An arginine on a loop gives this site on U6 snRNA-associated Sm-like protein LSm1, from Tremellomycetes, a charged landmark beside a largely hydrophobic set of strands.

Target sequence: MDALIPFTTSGSLVDLVDKKVLVVLRDGRKLIGVLRSYDQFANFLLESTVERLYNGFEFADIDIGVLLIRGENVVALGEIDLIAEDEIPLRQIPLDEMRAKLAEVEVSYNVKD

Starting minibinder, 64 residues: PKIYFNEEELKQSIKEYIEEDGLSEEEAYDYLYELLLDFLIMEGLLDEEEAEELFKKVIEKIKQ

Computed backbone of the complex, before any changes:
């Protein structure tokens, strides 16, 4: 699989429009949403967006909705295969439980970003 | 699945990890690996070997 494609201001992202995508931000946040549009600066408009939090094999989603993402914050972008997603061994937990677990880790690392 | 990388933002992020967050170069690249590829393995898009090979290619590109 020839999976590595650099993106810039080109139209290389047109194949992802109206697809469910995973976006990795430079601060470590992971966003999942439907890509509706992008511009020449790689700013993205996502719909039905959640931020997905991970702890081991557990995850929880924070509902966001419509989100405009500035390209300068995006590190990577990939299409999510919805059928394969159902086969993934991750377990969803309540958001409150996830936040408690992550707050414990965050205090230990003293993350300032 | 195709994975798109923002080469210029990756370079800038590594620079900021080193200059602003005080990481060594090795620590900065290890953090980037965790940020980018660890969850791809967990989401089933890549296995560990594929992720490591992809990461090597990413590193080679941004060091240019």
């Amino acid at each position: 699989m020839d999976a590595l494609i650099p993106f810039t201001t080109s139209g290389s992202l047109v194949d992802l429009v109206d697809k469910k995508v995973l976006v990795v931000l430079r601060d470590g946040r992971k966003l999942i949403g439907v890509l509706r549009s992008y511009d020449q600066f790689a700013n993205f408009l996502l719909e039905s967006t959640v931020e997905r939090l991970y702890n081991g094999f557990e995850f929880a989603d924070i509902d966001i909705g419509v989100l405009l993402i500035r390209g300068e914050n995006v590190v990577a972008l990939g299409e999510i295969d919805l059928i394969a997603e159902d086969e993934i061994p991750l377990r969803q937990i309540p958001l409150d439980e996830m936040r408690a677990k992550l707050a414990e880790v965050e205090v230990s690392y003293n993350v300032k970003d | 699945p195709k994975i798109y990388f923002n080469e210029e933002e990756l370079k800038q992020s590594i620079k900021e990890y080193i200059e602003e967050d005080g990481l060594s170069e090795e620590e900065a690249y290890d953090y980037l690996y965790e940020l980018l590829l660890d969850f791809l393995i967990m989401e089933g898009l890549l296995d560990e070997e594929e992720a490591e090979e992809l990461f090597k290619k990413v590193i080679e590109k941004i060091k240019q």

Every structure here is predicted, and every binding outcome is computed from those models rather than measured.

That arginine, the target's Arg26, starts out in salt bridges with the binder's first helix. The binder's strand pairs with target backbone around Ile5 and Leu77, its second helix covers target Leu22 and Val24, and its third meets target Leu4. All edits are to the binder, and each variant is built on and compared with the best design so far, initially the starting sequence.

## Three aromatic positions

What do Y4F, Y17N and F39Y do?

Result: Predicted binding is about the same. The pose shifts: binder Ile3 loses its backbone pairing, while binder Lys2 gains a backbone hydrogen bond with target Glu79, perhaps in compensation.

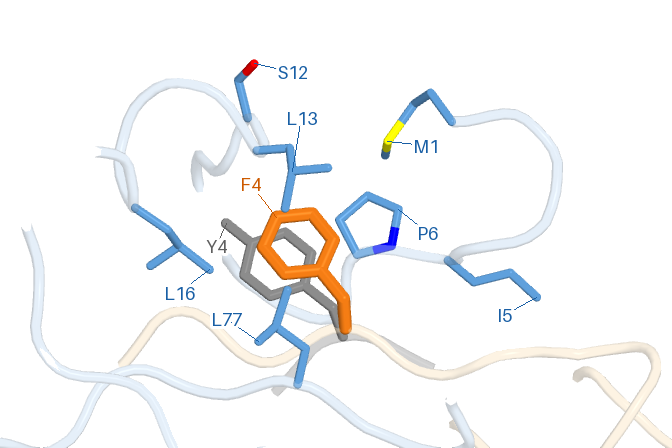
Y4F, old side chain gray and new orange, with target Ser12, Leu13 and Leu16 in blue. Throughout, dashed lines are the polar contacts of just the one model drawn; the text follows the consensus of the predictions, so the two can differ.

## Lysine in the strand

How do I3V, Y4K and E9L fare?

Result: Computed binding holds level. Binder Val3 loses its backbone bonds, but binder Lys4 still lies against target Leu13 and Leu16, probably through its long carbon stem.

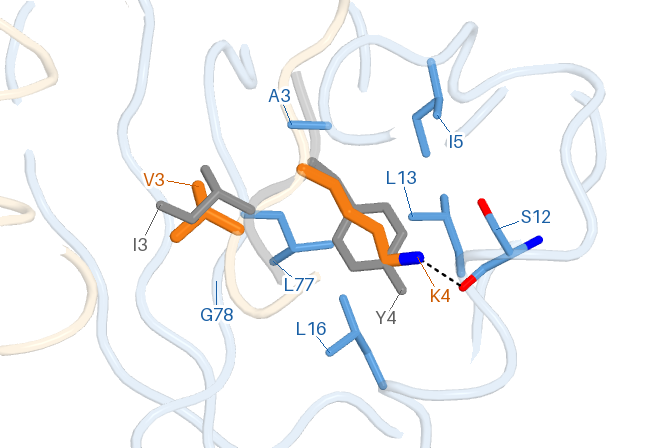
Y4K and I3V with target Ala3, Ser12, Leu13 and Leu77.

## Valine in the strand

What about P1N, Y4V and F39N?

Result: Predicted affinity hardly moves. Binder Val4 keeps the backbone bond to target Leu77, while binder Asn39 gives up target Leu22 and Val24 and hydrogen-bonds to Lys30. Neither original aromatic ring appears essential.

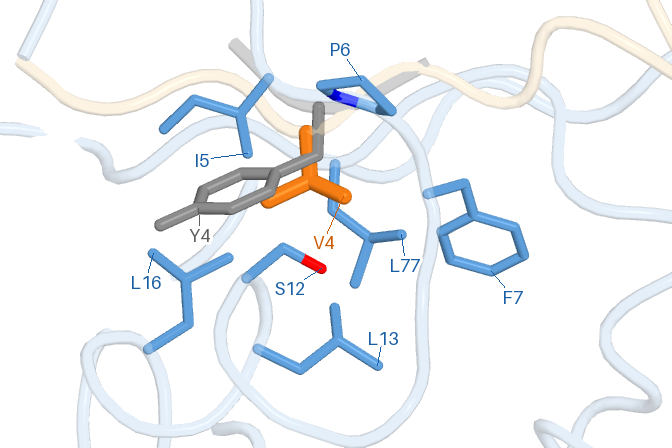
Y4V with target Phe7, Ser12, Leu13 and Leu77.

## Adding rings

Do N6F, S13Y and E43F change anything?

Result: Predicted binding stays similar. Binder Tyr13 reaches the target backbone from Glu72 to Val74, but binder Phe43 cannot keep the salt bridge to target Arg52. Gains and losses may cancel.

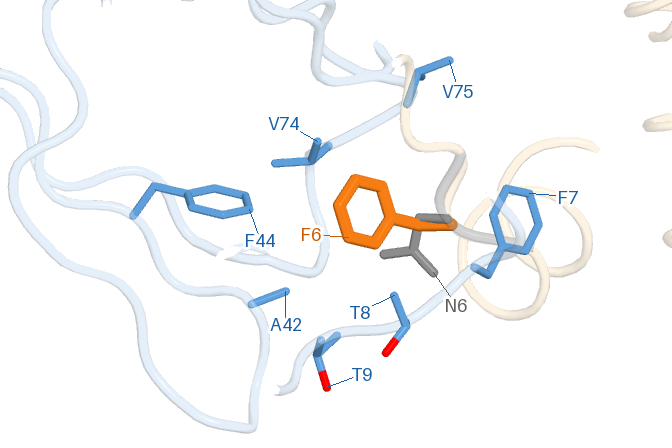
N6F with target Ala42, Phe44 and Val74.

## A shorter acid

What does E16D do in the first helix?

Result: Computed binding is essentially unchanged. Though shorter, aspartate still forms the salt bridge with target Arg26.

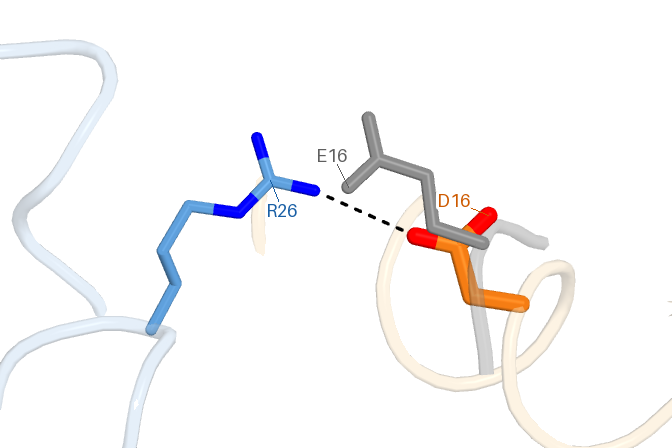
E16D with target Arg26.

## Acids near the N-terminus

What comes of K2E, Y4E and E9W?

Result: Predicted binding is weaker, and the binder cannot be placed reliably. Binder Glu4 may put a negative charge where tyrosine met target Phe7, Leu13 and Leu16, and binder Trp9 cannot form a salt bridge with target Arg26. No single edit can be blamed.

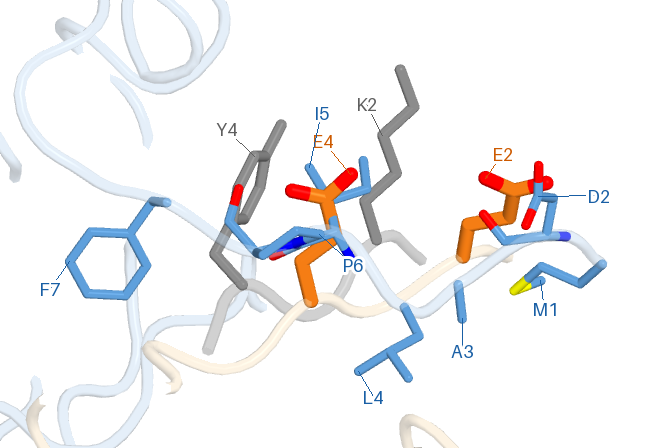
Y4E and K2E, laid onto the earlier design's pose, with target Ile5, Pro6 and Phe7.

## The shorter acid in company

What if S13K and V58I accompany E16D?

Result: Predicted affinity holds steady. Binder Ile58 touches target Leu4 as valine did. Binder Asp16 now loses target Arg26, suggesting that this bridge is dispensable.

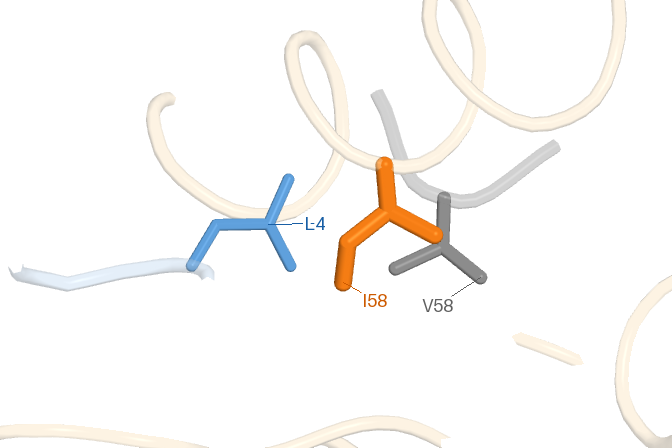
V58I with target Leu4.

## The first and third helices

How about E16Q, Y17W and K57S?

Result: There is little change in computed binding. Binder positions 16 and 17 both let go of target Arg26, another sign that these polar links contribute little. Binder Ser57, like the lysine before it, only grazes target Leu4.

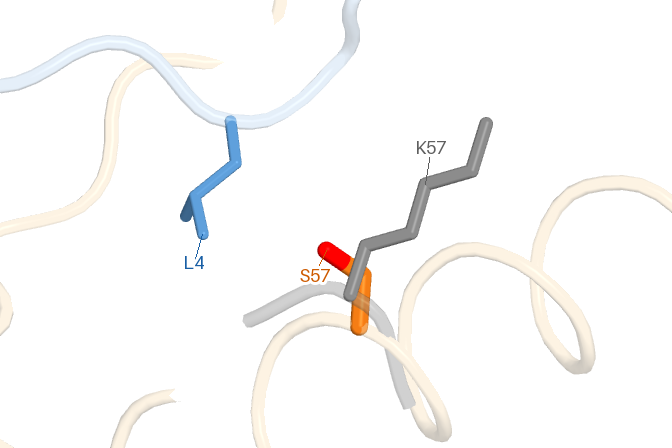
K57S with target Leu4.

## Amides and a proline

What follows from Y4N, L35Q and F39P?

Result: Predicted binding is stronger, and this variant replaces the start as the best design so far. Binder Asn4 covers less hydrophobic surface but adds a hydrogen bond to the backbone of target Leu77. In the second helix, binder Gln35 trades contact with target Gly28 for hydrogen bonds to Lys30, while binder Pro39 rests against target Lys30 and Tyr54. The new hydrogen bonds may explain the gain, though no edit is tested alone.

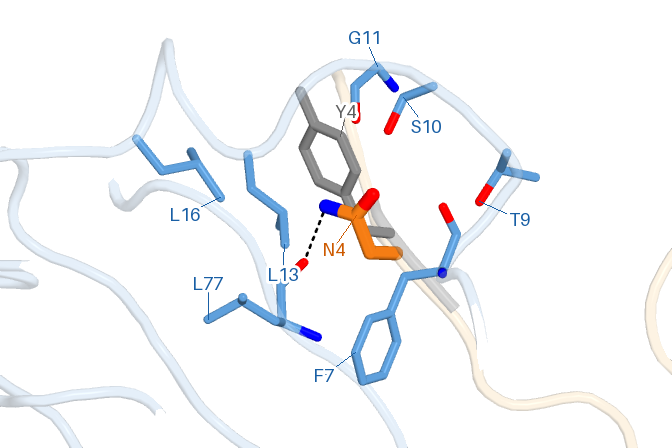
Y4N with target Phe7, Leu13 and Leu77.

## A charge at position 35

What does Q35K do on its own?

Result: Predicted affinity decreases. The hydrogen bonds to target Lys30 disappear, and binder Leu36 and Pro39 lose contact with target Val24 and Tyr54, respectively. Glutamine's side chain can accept a hydrogen bond from lysine, whereas another lysine probably repels it. Binder Gln35 stays.

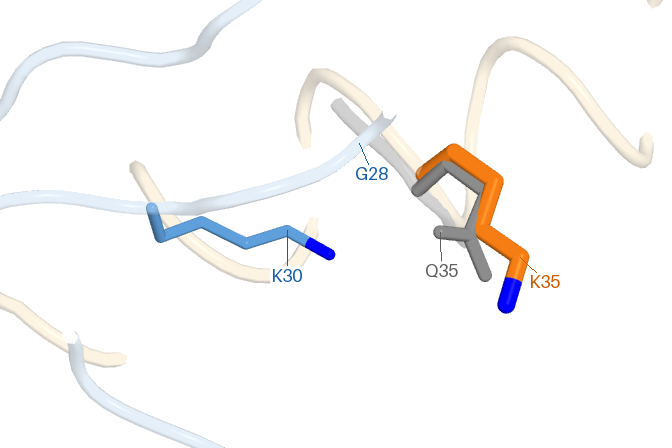
Q35K with target Gly28 and Lys30.

## One carbon fewer

Does I41V matter?

Result: Computed binding stays about where it was. Either side chain only brushes target Ile88, so trimming this second-helix position has little contact to disturb.

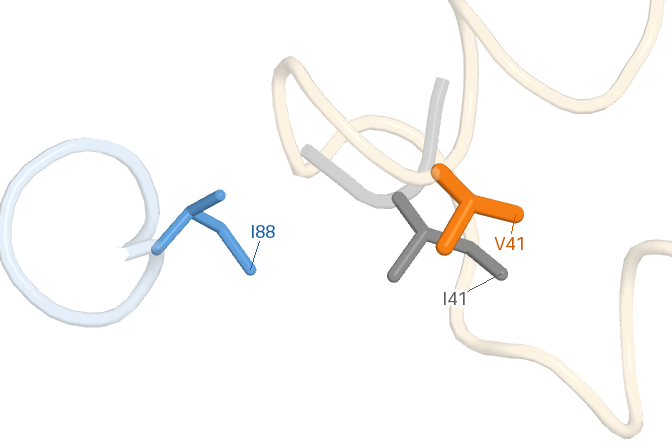
I41V with target Ile88.

## A charge reversal and smaller side chains

What happens with K2E, L36G and L45A?

Result: Predicted binding is far weaker, with no dependable placement of the binder. Beforehand, binder Lys2 pairs with target Asp15, binder Leu36 touches target Val24, and binder Leu45 lies along target Gly78 to Ile80. The edits plausibly spoil all of these, and glycine may also loosen the second helix.

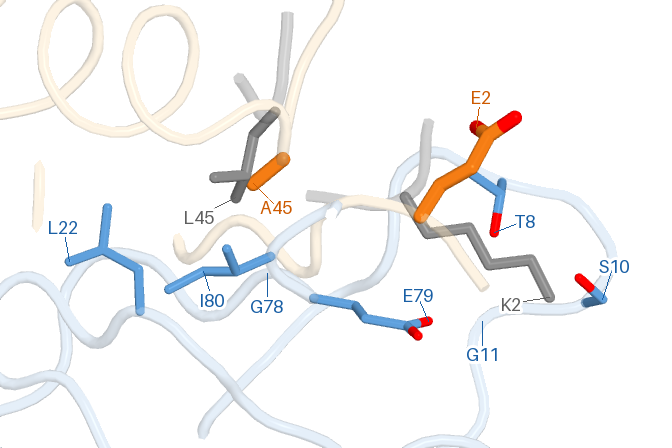
K2E and L45A with target Gly78, Glu79 and Ile80.

## A ring at position 40

How does L40F fare?

Result: Predicted affinity increases sharply, and the edit is carried forward. From the second helix, leucine reaches only target Leu22, while phenylalanine spans Leu22, Val24, Leu77 and Gly78. The broad ring seems to cover this hydrophobic strand surface more fully, outweighing some packing lost by its neighbors.

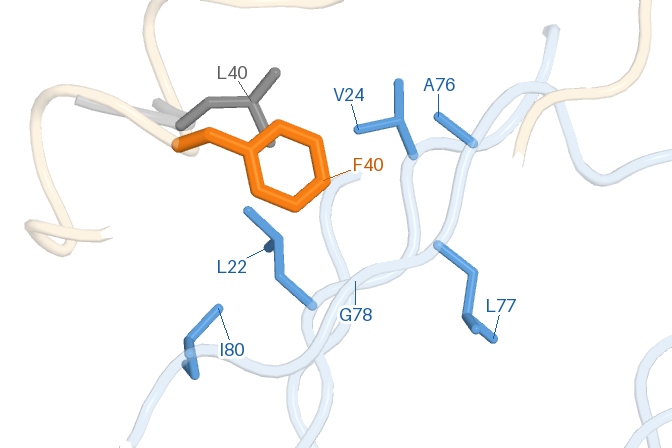
L40F with target Leu22, Val24, Leu77 and Gly78.

## Three charged positions

What is the effect of K2R, E43Y and E53Q?

Result: Computed binding goes down steeply, and the binder's position becomes uncertain. Binder Tyr43 cannot reproduce glutamate's salt bridge to target Arg52. That is at most a partial explanation, since the earlier variant containing E43F loses the same bridge and holds level.

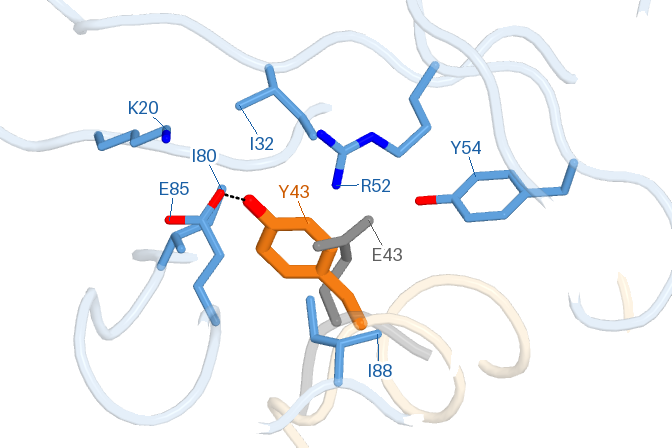
E43Y with target Arg52, Tyr54 and Ile80.

## A hydroxyl and two acids

Where do F5Y, Q12E and L54D lead?

Result: Predicted binding is much the same. Binder Tyr5 and Asp54 both leave target Leu4, and backbone pairing with target Ala3, Ile5 and Phe7 is lost. New contacts with target Val24, Val74 and Ala76 may make up the difference.

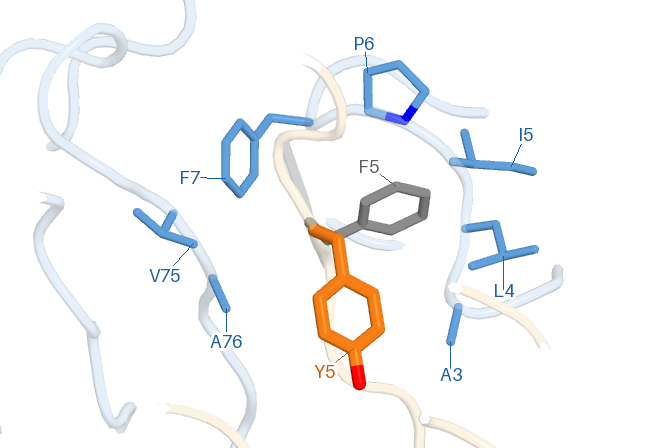
F5Y with target Leu4, Ile5 and Ala76.

## Branched side chains

What do E9L, M42L and L45I bring?

Result: Computed binding goes up, and all three edits are kept. Binder Leu9 exchanges a salt bridge for packing against target Arg26, Asn73 and Val75. Binder Leu42 adds target Phe57 to methionine's contacts, and binder Ile45, in a loop, settles against target Leu22, Glu79 and Ile80. Fuller packing is a likely cause, but the credit cannot be divided, and E9L also appears in an earlier neutral variant.

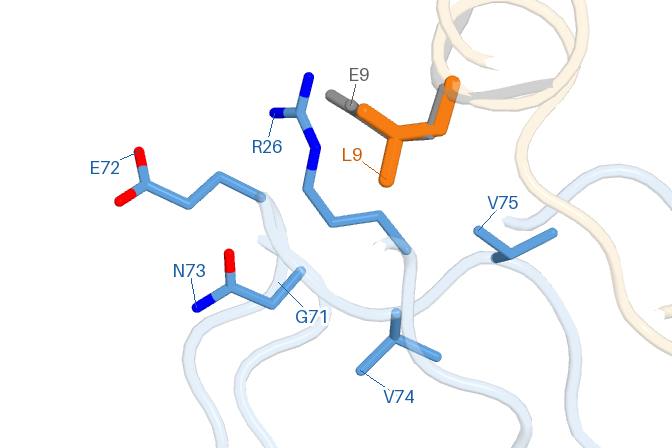
E9L with target Arg26, Asn73 and Val75.

## Changed charges and a glycine

How do N6D, I41G and E43R play out?

Result: Predicted affinity decreases greatly, so the edits are dropped. Binder Arg43 gains a salt bridge to target Glu85 but faces the like charge of Arg52 and loses the hydrogen bond to Tyr54. The pose shifts, and binder Asp6 and Ile3 lose their backbone pairing. Repulsion, a disrupted strand and a helix loosened by glycine could all contribute.

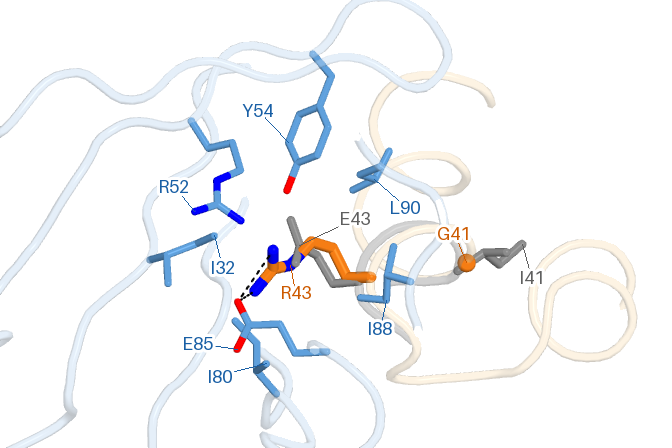
E43R and I41G with target Arg52, Tyr54 and Glu85.

## What this target wants

The best design overall carries Y4N, E9L, L35Q, F39P, L40F, M42L and L45I, and its predicted binding is far stronger than the start's.

Final sequence: PKINFNEELLKQSIKEYIEEDGLSEEEAYDYLYEQLLDPFILEGILDEEEAEELFKKVIEKIKQ

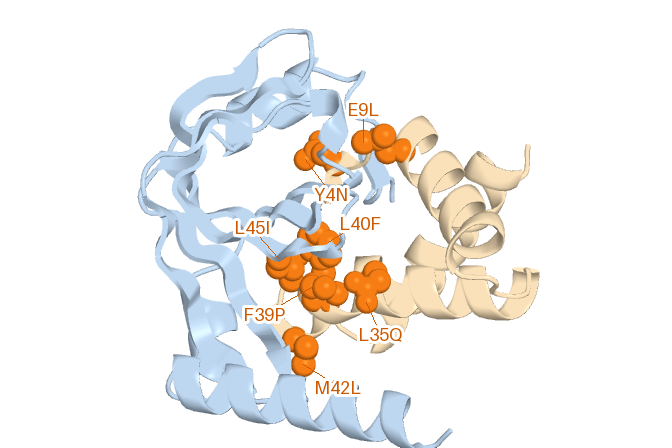
The final complex, target pale blue and binder pale orange, with side chains that differ from the start as orange spheres.

The predictions favor an aromatic ring at binder position 40, over target Leu22 and Val24, and glutamine rather than lysine at binder position 35, facing target Lys30. Single edits support both. With less certainty, they favor branched hydrophobic residues at binder positions 9, 42 and 45, and glutamate at 43 to meet target Arg52 and Tyr54.

Binder residues 3 to 6 supply backbone pairing, and position 4 accepts varied side chains. The models argue against positive charges facing target Lys30 or Arg52. On the evidence of combined edits only, they also disfavor glutamate at binder positions 2 and 4 and glycine in the second helix.